# Tuning a minibinder against a ribonuclease P protein

The target was the ribonuclease P protein component from an unclassified Prevotella: MDKPVLTFSKKEHIVSRKTIDKLFSGGNRSMVVFPIRMVYMQAEMDDVPVEVMVSVSKRHFKRAVKRNRVKRQIREAYRKNKALLISEVEKCENKKFALAFIYLADELMTSETIEESIRKLLARLSEKVANSLHNEENR

The starting design was a 74-residue minibinder: EEEEENEDLEDFDLDDEDGEFVWIVLDLKADAFRENGDDTPEDYVKDLASIFASRGINFSLEFIKKQFEKFLEQ

Predicted structure:
């Protein structure tokens, strides 16, 4: 109970900065279900099981309105489907993940198409998390 | 022909892969800065310079700061 003000703000800031650096330092894993690439890594965070970042390059859309629309579609898709991944991550207690969703297409896609890709990516990562636990138990 | 656009990322002769990398990292760092309202841009500019240099992309700190500020204003 004696932590909320400085620890919460400081931990969130430090983790987010360092997370971006580590995620894009090279050698990290990614999965693709067009039109989405998901870059991911295991991370150490206390406050959230999964931290999510979204990026849409100007190379795909020159207008910020379109880029922001796609970012909203991706964030909504994640929010609706995050339980697929969080349910497995929480079983591990000390495993946290950082994800970055990168948009690959040069055209707008429907929310349904984006959600299907996000759901598949989350399910695939969830399966990897579950398999990692199984291998450590050596069943 | 190279007036205002010399101050944009697109004015540098980066290949598609490096250009995409620079854009994504700037975009993500700007989002992180907005979520952490107590941070200063100078720390993020140093982070950006280090990440870009590790990939062989050597922008000046002044250029990185200018680009980062543009992303914050979007």

The site was rich in positive charge. On the target, a helix carrying R17, I20, D21 and F24 lay beside strand residues M53, S55 and I102, forming a largely hydrophobic patch with charged edges. A loop bearing K58, R59 and H60 bordered the site, as did a helix carrying R67 and K71. The binder laid its first helix across this surface, while its second helix met target R17 and D21.

The structures and outcomes described here were all computed, with no affinity measurements behind them.

## 1. L28N+K29R

The first variant, L28N+K29R, ranked worse than the starting design and could not be placed on the target with confidence. Binder L28 had packed against target I20, F24, M53 and S55. Its neighbour K29 had lain along target I20, formed a salt bridge with D21 and hydrogen-bonded to the backbone of R17. A polar asparagine probably suited the hydrophobic patch poorly, and arginine, although still positive, was bulkier than lysine. Either could have been responsible, and the starting design was retained.

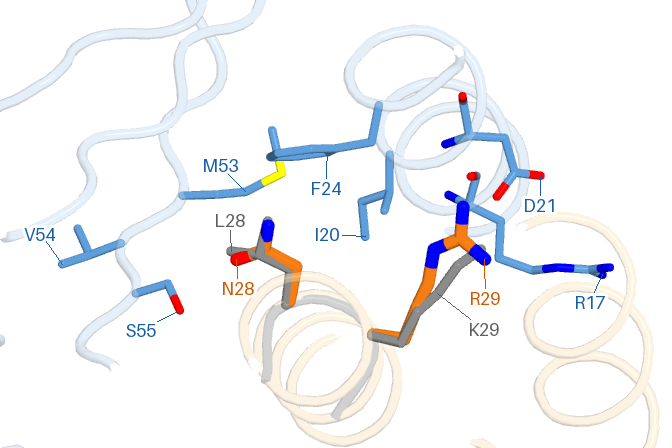
L28N+K29R laid onto the earlier pose near target R17, I20, D21, F24 and M53, with old side chains in gray, new ones in orange and target residues in blue. These views use one predicted model apiece and draw its polar contacts as dashes; a bond that most other predictions lack is treated as absent in the text.

## 2. W23Y

With W23Y, the modelled interaction got stronger. The tryptophan, on the binder's first helix, had packed against target S57, K58 and R67 and hydrogen-bonded to the backbone of V56. The tyrosine lay against K58 and R59 instead. Binder D27 now made the hydrogen bond to target V56, binder D16 gained a backbone hydrogen bond to R59, and binder F71 came to rest on K58. The smaller ring may have let the binder settle more closely around this loop. This became the best design so far.

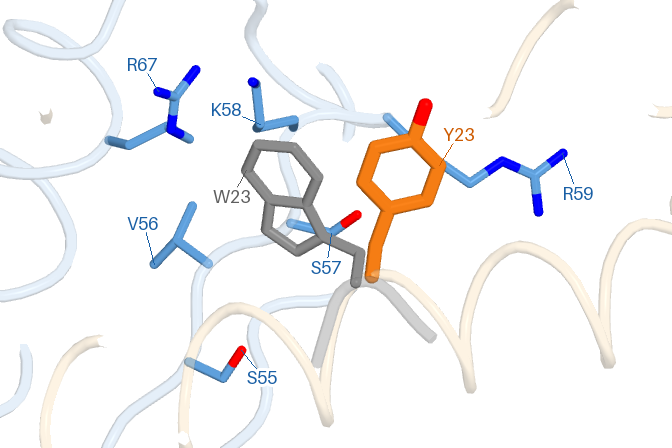
W23Y beside target V56, S57, K58, R59 and R67.

## 3. Y44L+F71A

Y44L+F71A ranked below the best design so far and was dropped. On the binder's second helix, leucine still packed against target R17, as the tyrosine had. On the third helix, alanine lost the contact that phenylalanine had made with target K58. That loss was the visible difference, but removing either ring could also have loosened the binder's own packing.

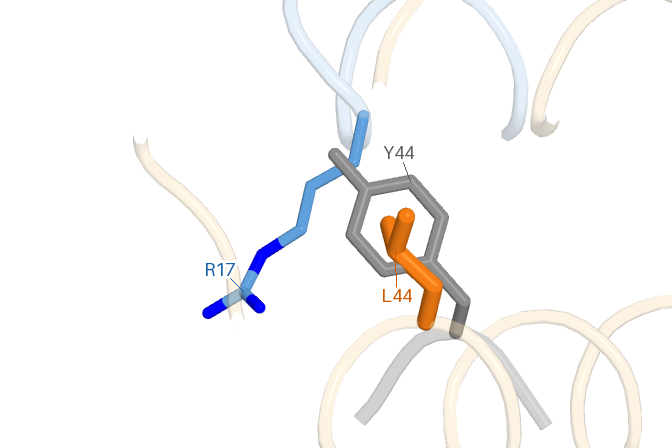
The Y44L substitution next to target R17.

## 4. Y23I+E35Q

The modelled interaction became far weaker with Y23I+E35Q, and no reliable binding arrangement emerged. Binder Y23 had rested on target K58 and R59, while E35, further along the same helix, had packed against target H13 and hydrogen-bonded to it. Isoleucine offered no flat face for the long basic side chains, and glutamine removed a negative charge facing a positive target. Their effects could not be separated, and neither was kept.

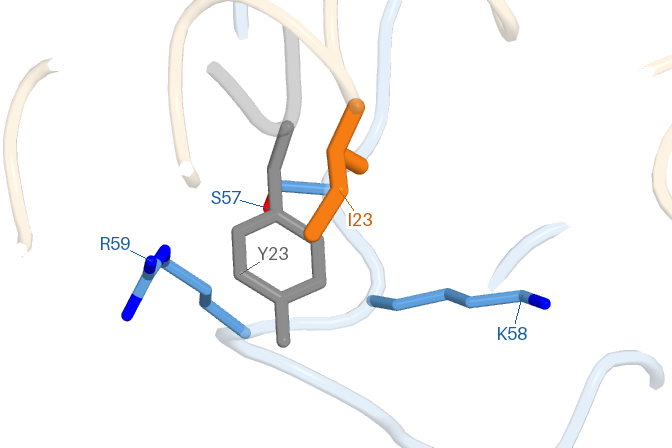
The Y23I substitution near target S57, K58 and R59.

## 5. D27I+F71Q

D27I+F71Q ranked far worse, leaving the binder's position on the target uncertain. Binder D27 had hydrogen-bonded to target S55 and the backbone of V56, and formed a salt bridge with target K71. Isoleucine could do none of this, which made it a plausible cause. However, glutamine simultaneously replaced the binder ring that had packed on target K58. The pair was discarded.

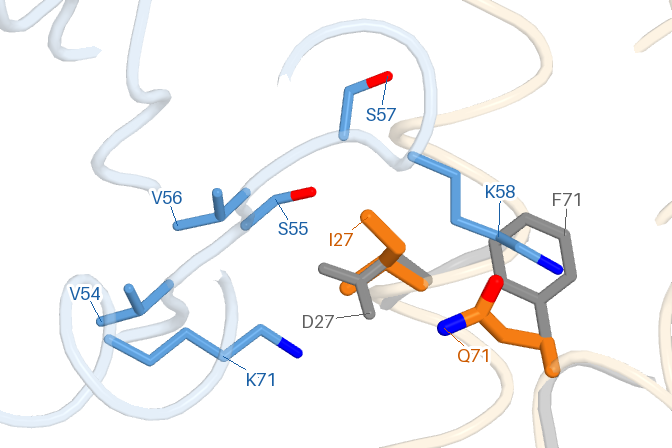
D27I+F71Q laid onto the earlier pose, with target S55, V56, K58 and K71.

## 6. L28I+K70R

L28I+K70R left the ranking essentially unchanged. Isoleucine at binder position 28 met the same target residues as leucine, namely I20, F24, M53 and S55, suggesting that the patch accepted either shape of aliphatic side chain. Binder K70, on the third helix, had only grazed target K58, and arginine found no lasting partner. A new hydrogen bond from binder E20 to target S57 brought no net benefit, so the best design so far stood.

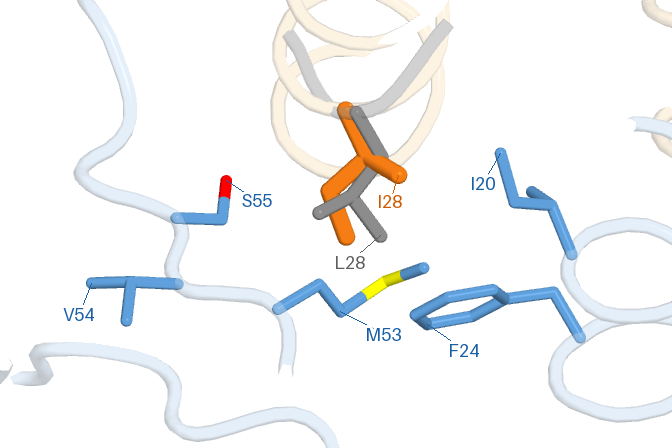
The L28I substitution against target I20, F24, M53 and S55.

## 7. V25M+K29E

For V25M+K29E, the modelled interaction was much weaker, and the prediction did not settle on a trustworthy complex. Binder V25 had packed on target F24, where the longer methionine may have been hard to accommodate. Glutamate at binder position 29 reversed the charge that had paired with target D21. Although it might have suited nearby R17, it would have put an acid beside an acid. Both explanations remained open, and neither substitution went forward.

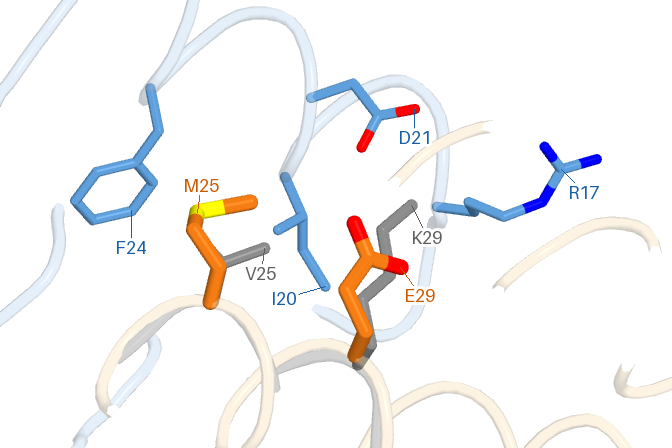
V25M+K29E near target R17, I20, D21 and F24.

## 8. D47N+Q74V

D47N+Q74V fell far down the ranking and yielded no dependable placement. Binder D47, on the second helix, had formed a salt bridge with target R17 while sitting close to the like-charged D21. The terminal binder residue, Q74, had packed on target K58 and hydrogen-bonded to R67. Asparagine gave up the charge and valine the side-chain hydrogen bonding, so polar contacts at separate edges of the site were probably compromised together. The variant was set aside.

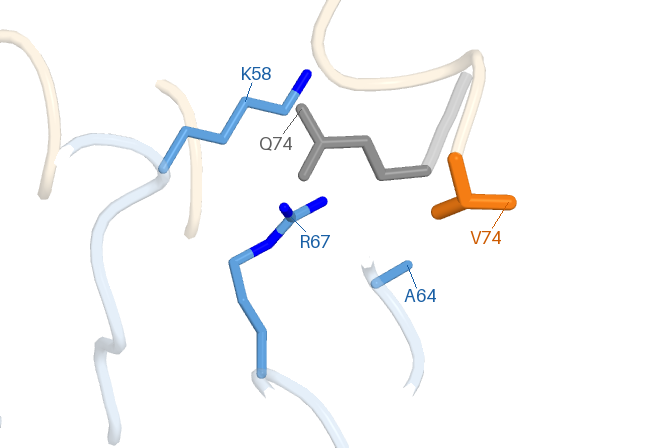
The Q74V substitution near target K58, A64 and R67.

## 9. I24T

I24T made the modelled interaction far stronger. Threonine on the binder's first helix packed against target F24 and I102, just as isoleucine had, so the local contacts did not explain the size of the gain. Elsewhere, binder D27 began to pack on target S57, and binder K70 gained a backbone hydrogen bond to K58. A smaller, more polar side chain may have let the helix seat better against the strands. T24 joined Y23 in the best design so far.

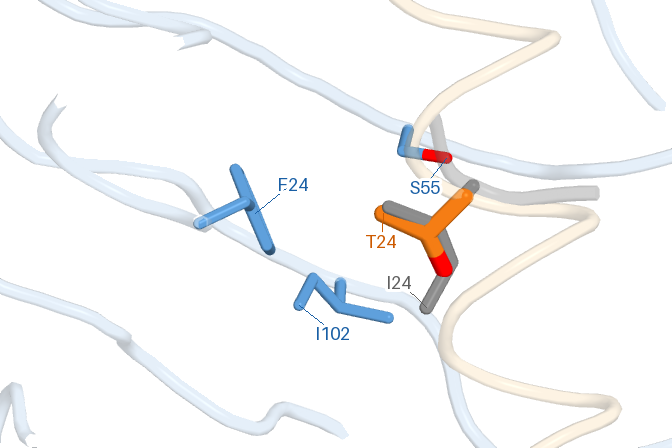
I24T among target F24, S55 and I102.

## 10. D39E

D39E made no appreciable difference to the ranking. The residue sat in the loop between the binder's first and second helices, and neither acid held a steady target contact in this comparison. Binder E20 picked up packing against target I102, without evident benefit. The aspartate stayed.

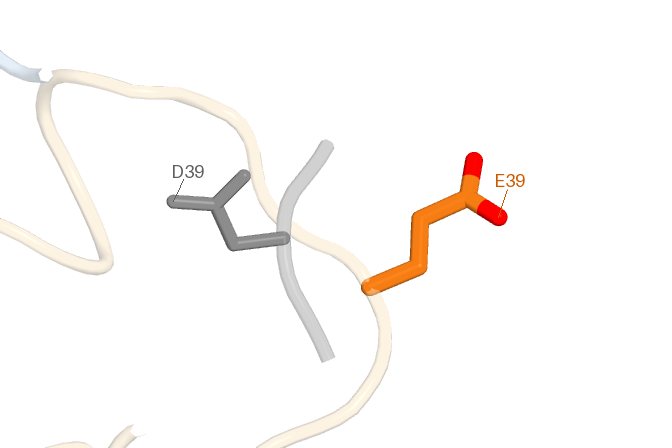
D39E with the old binder laid onto the new pose and no target residue close enough to be drawn.

## 11. Y23M

Y23M weakened the modelled interaction. Methionine still packed on target K58 and R59, but the contacts that had arrived with T24 disappeared: binder D27 no longer packed on S57, and binder K70 lost its backbone hydrogen bond to K58. Reaching the same residues was evidently not enough. A rigid ring of tyrosine's size probably positioned the binder against this loop better than a flexible chain, and Y23 was retained.

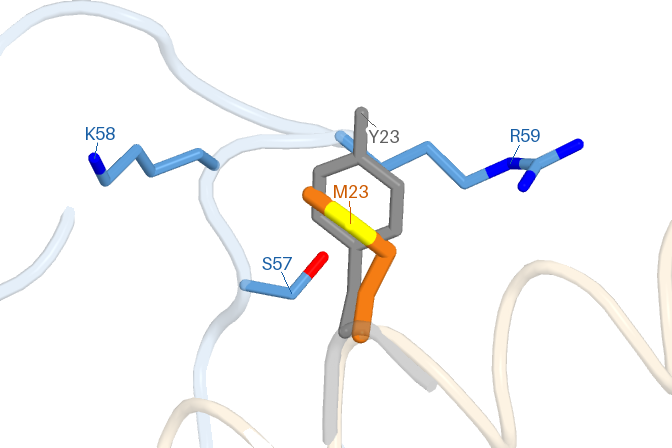
Y23M beside target S57, K58 and R59.

## 12. G19E+D43N

G19E+D43N ranked better. Glycine on the binder's first helix had scarcely reached target R59, whereas glutamate packed against it and formed a salt bridge. Neighbouring binder E20 also gained packing and a salt bridge with R59, as well as packing on target I102. On the second helix, residue 43 only brushed target R17 before and after. The contacts pointed toward G19E, which might also have steadied the helix, but it was not tested alone. Both substitutions entered the best design so far.

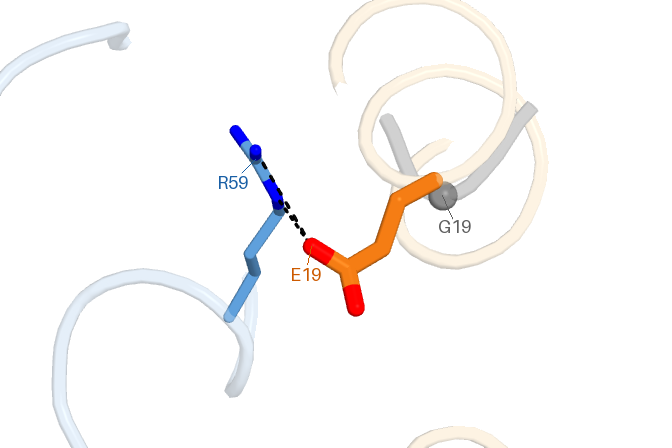
The G19E substitution beside target R59.

## 13. K29Y

Under K29Y, the modelled interaction got weaker. Tyrosine kept the hydrogen bond to the backbone of target R17 and packed on R17 and I20, but the salt bridge to D21 was gone. Binder E20 also lost its packing on target I102 and L104. New hydrogen bonds, from binder D27 to target V56 and binder E35 to target H13, did not compensate. Pairing a lysine with D21 seemed worth the cost of a positive charge near R17, and K29 stayed.

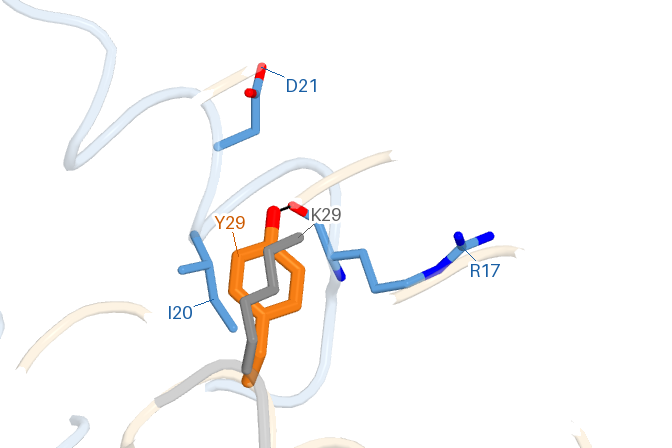
K29Y near target R17, I20 and D21.

## 14. D47E

The ranking held about level with D47E. The longer acid on the binder's second helix kept the salt bridge to target R17 and remained close to D21. It lost the aspartate's packing on both, and binder E20 came away from target I102, at no clear cost. The charge appeared to matter more than the exact length, and D47 was left in place.

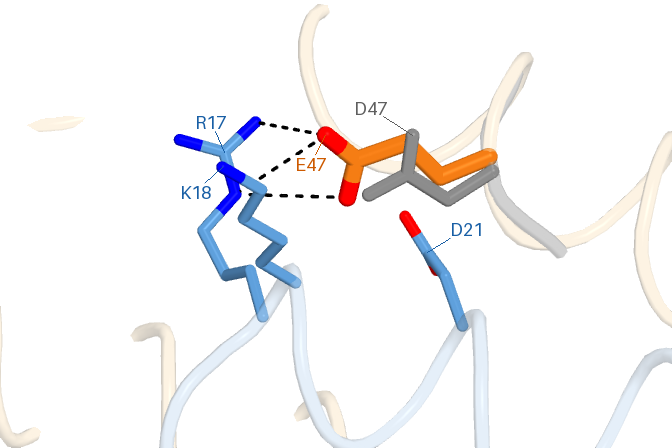
D47E near target R17, K18 and D21.

## 15. Y23E+F71L

Y23E+F71L ranked worse. Despite its complementary charge, glutamate at binder position 23 made only glancing contact with target S57, K58 and R59, whereas leucine at position 71 kept the packing on K58. Binder D16 and D27 gained some contacts, but D27 lost its packing on target S57, and binder E20 left I102 and L104. Losing the tyrosine ring was the likelier cause, in keeping with Y23M, although F71L could have contributed. Neither was adopted.

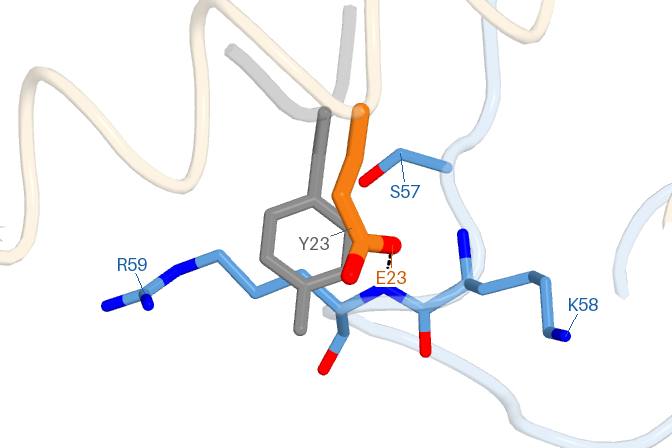
The Y23E substitution near target S57, K58 and R59.

## 16. Q74D

With Q74D, the modelled interaction was about as strong as before. Glutamine at the binder's C terminus had hydrogen-bonded to target R67, while aspartate packed on K58 and formed salt bridges with K58 and R67. At a presumably mobile, exposed chain end, such pairs may have gained little over contact with water. Q74 was kept.

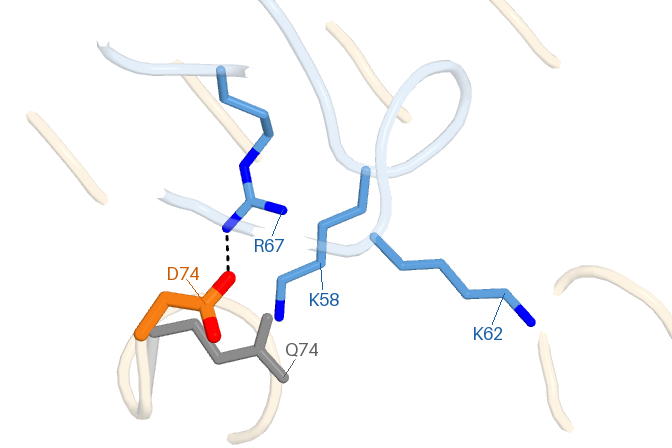
Q74D near target K58, K62 and R67.

## The resulting design

The best design overall came from trial 12 and carried G19E+Y23 in its first helix alongside T24, with N43 in the second. Relative to the start, that was G19E+W23Y+I24T+D43N. It ranked far better than the starting design, and its interface was predicted with confidence.

Its sequence was: EEEEENEDLEDFDLDDEDEEFVYTVLDLKADAFRENGDDTPENYVKDLASIFASRGINFSLEFIKKQFEKFLEQ

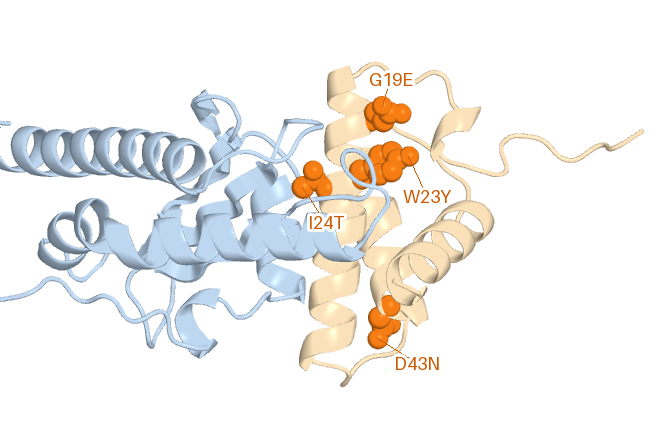
The final complex, with the target in pale blue, the binder in pale orange and side chains that differ from the start as orange spheres.

## What the predictions favored

The binder's first helix carried most of the interface. Against the target's hydrophobic patch of I20, F24 and M53, the predictions favored an aliphatic residue at binder position 28, either leucine or isoleucine, with F21 and V25 also resting on target F24. Binder position 24 did much better with the smaller threonine than with isoleucine. At position 23, tyrosine against target K58 and R59 outranked both tryptophan and methionine.

Around this centre, the favored designs matched charges locally. Binder D16, E19 and E20 gathered at target R59, binder D27 and D31 paired with target K71, and either acid at position 47 met target R17. Target D21 was best served by lysine at binder position 29.

The changes to avoid most clearly were methionine at binder position 23 and tyrosine at 29. Paired substitutions also cautioned, less directly, against a polar residue at 28, removing the acid at 27 or 47, reversing the charge at 29, or giving up the ring at 71. An extra acid at the C terminus brought no predicted gain, even though it formed salt bridges.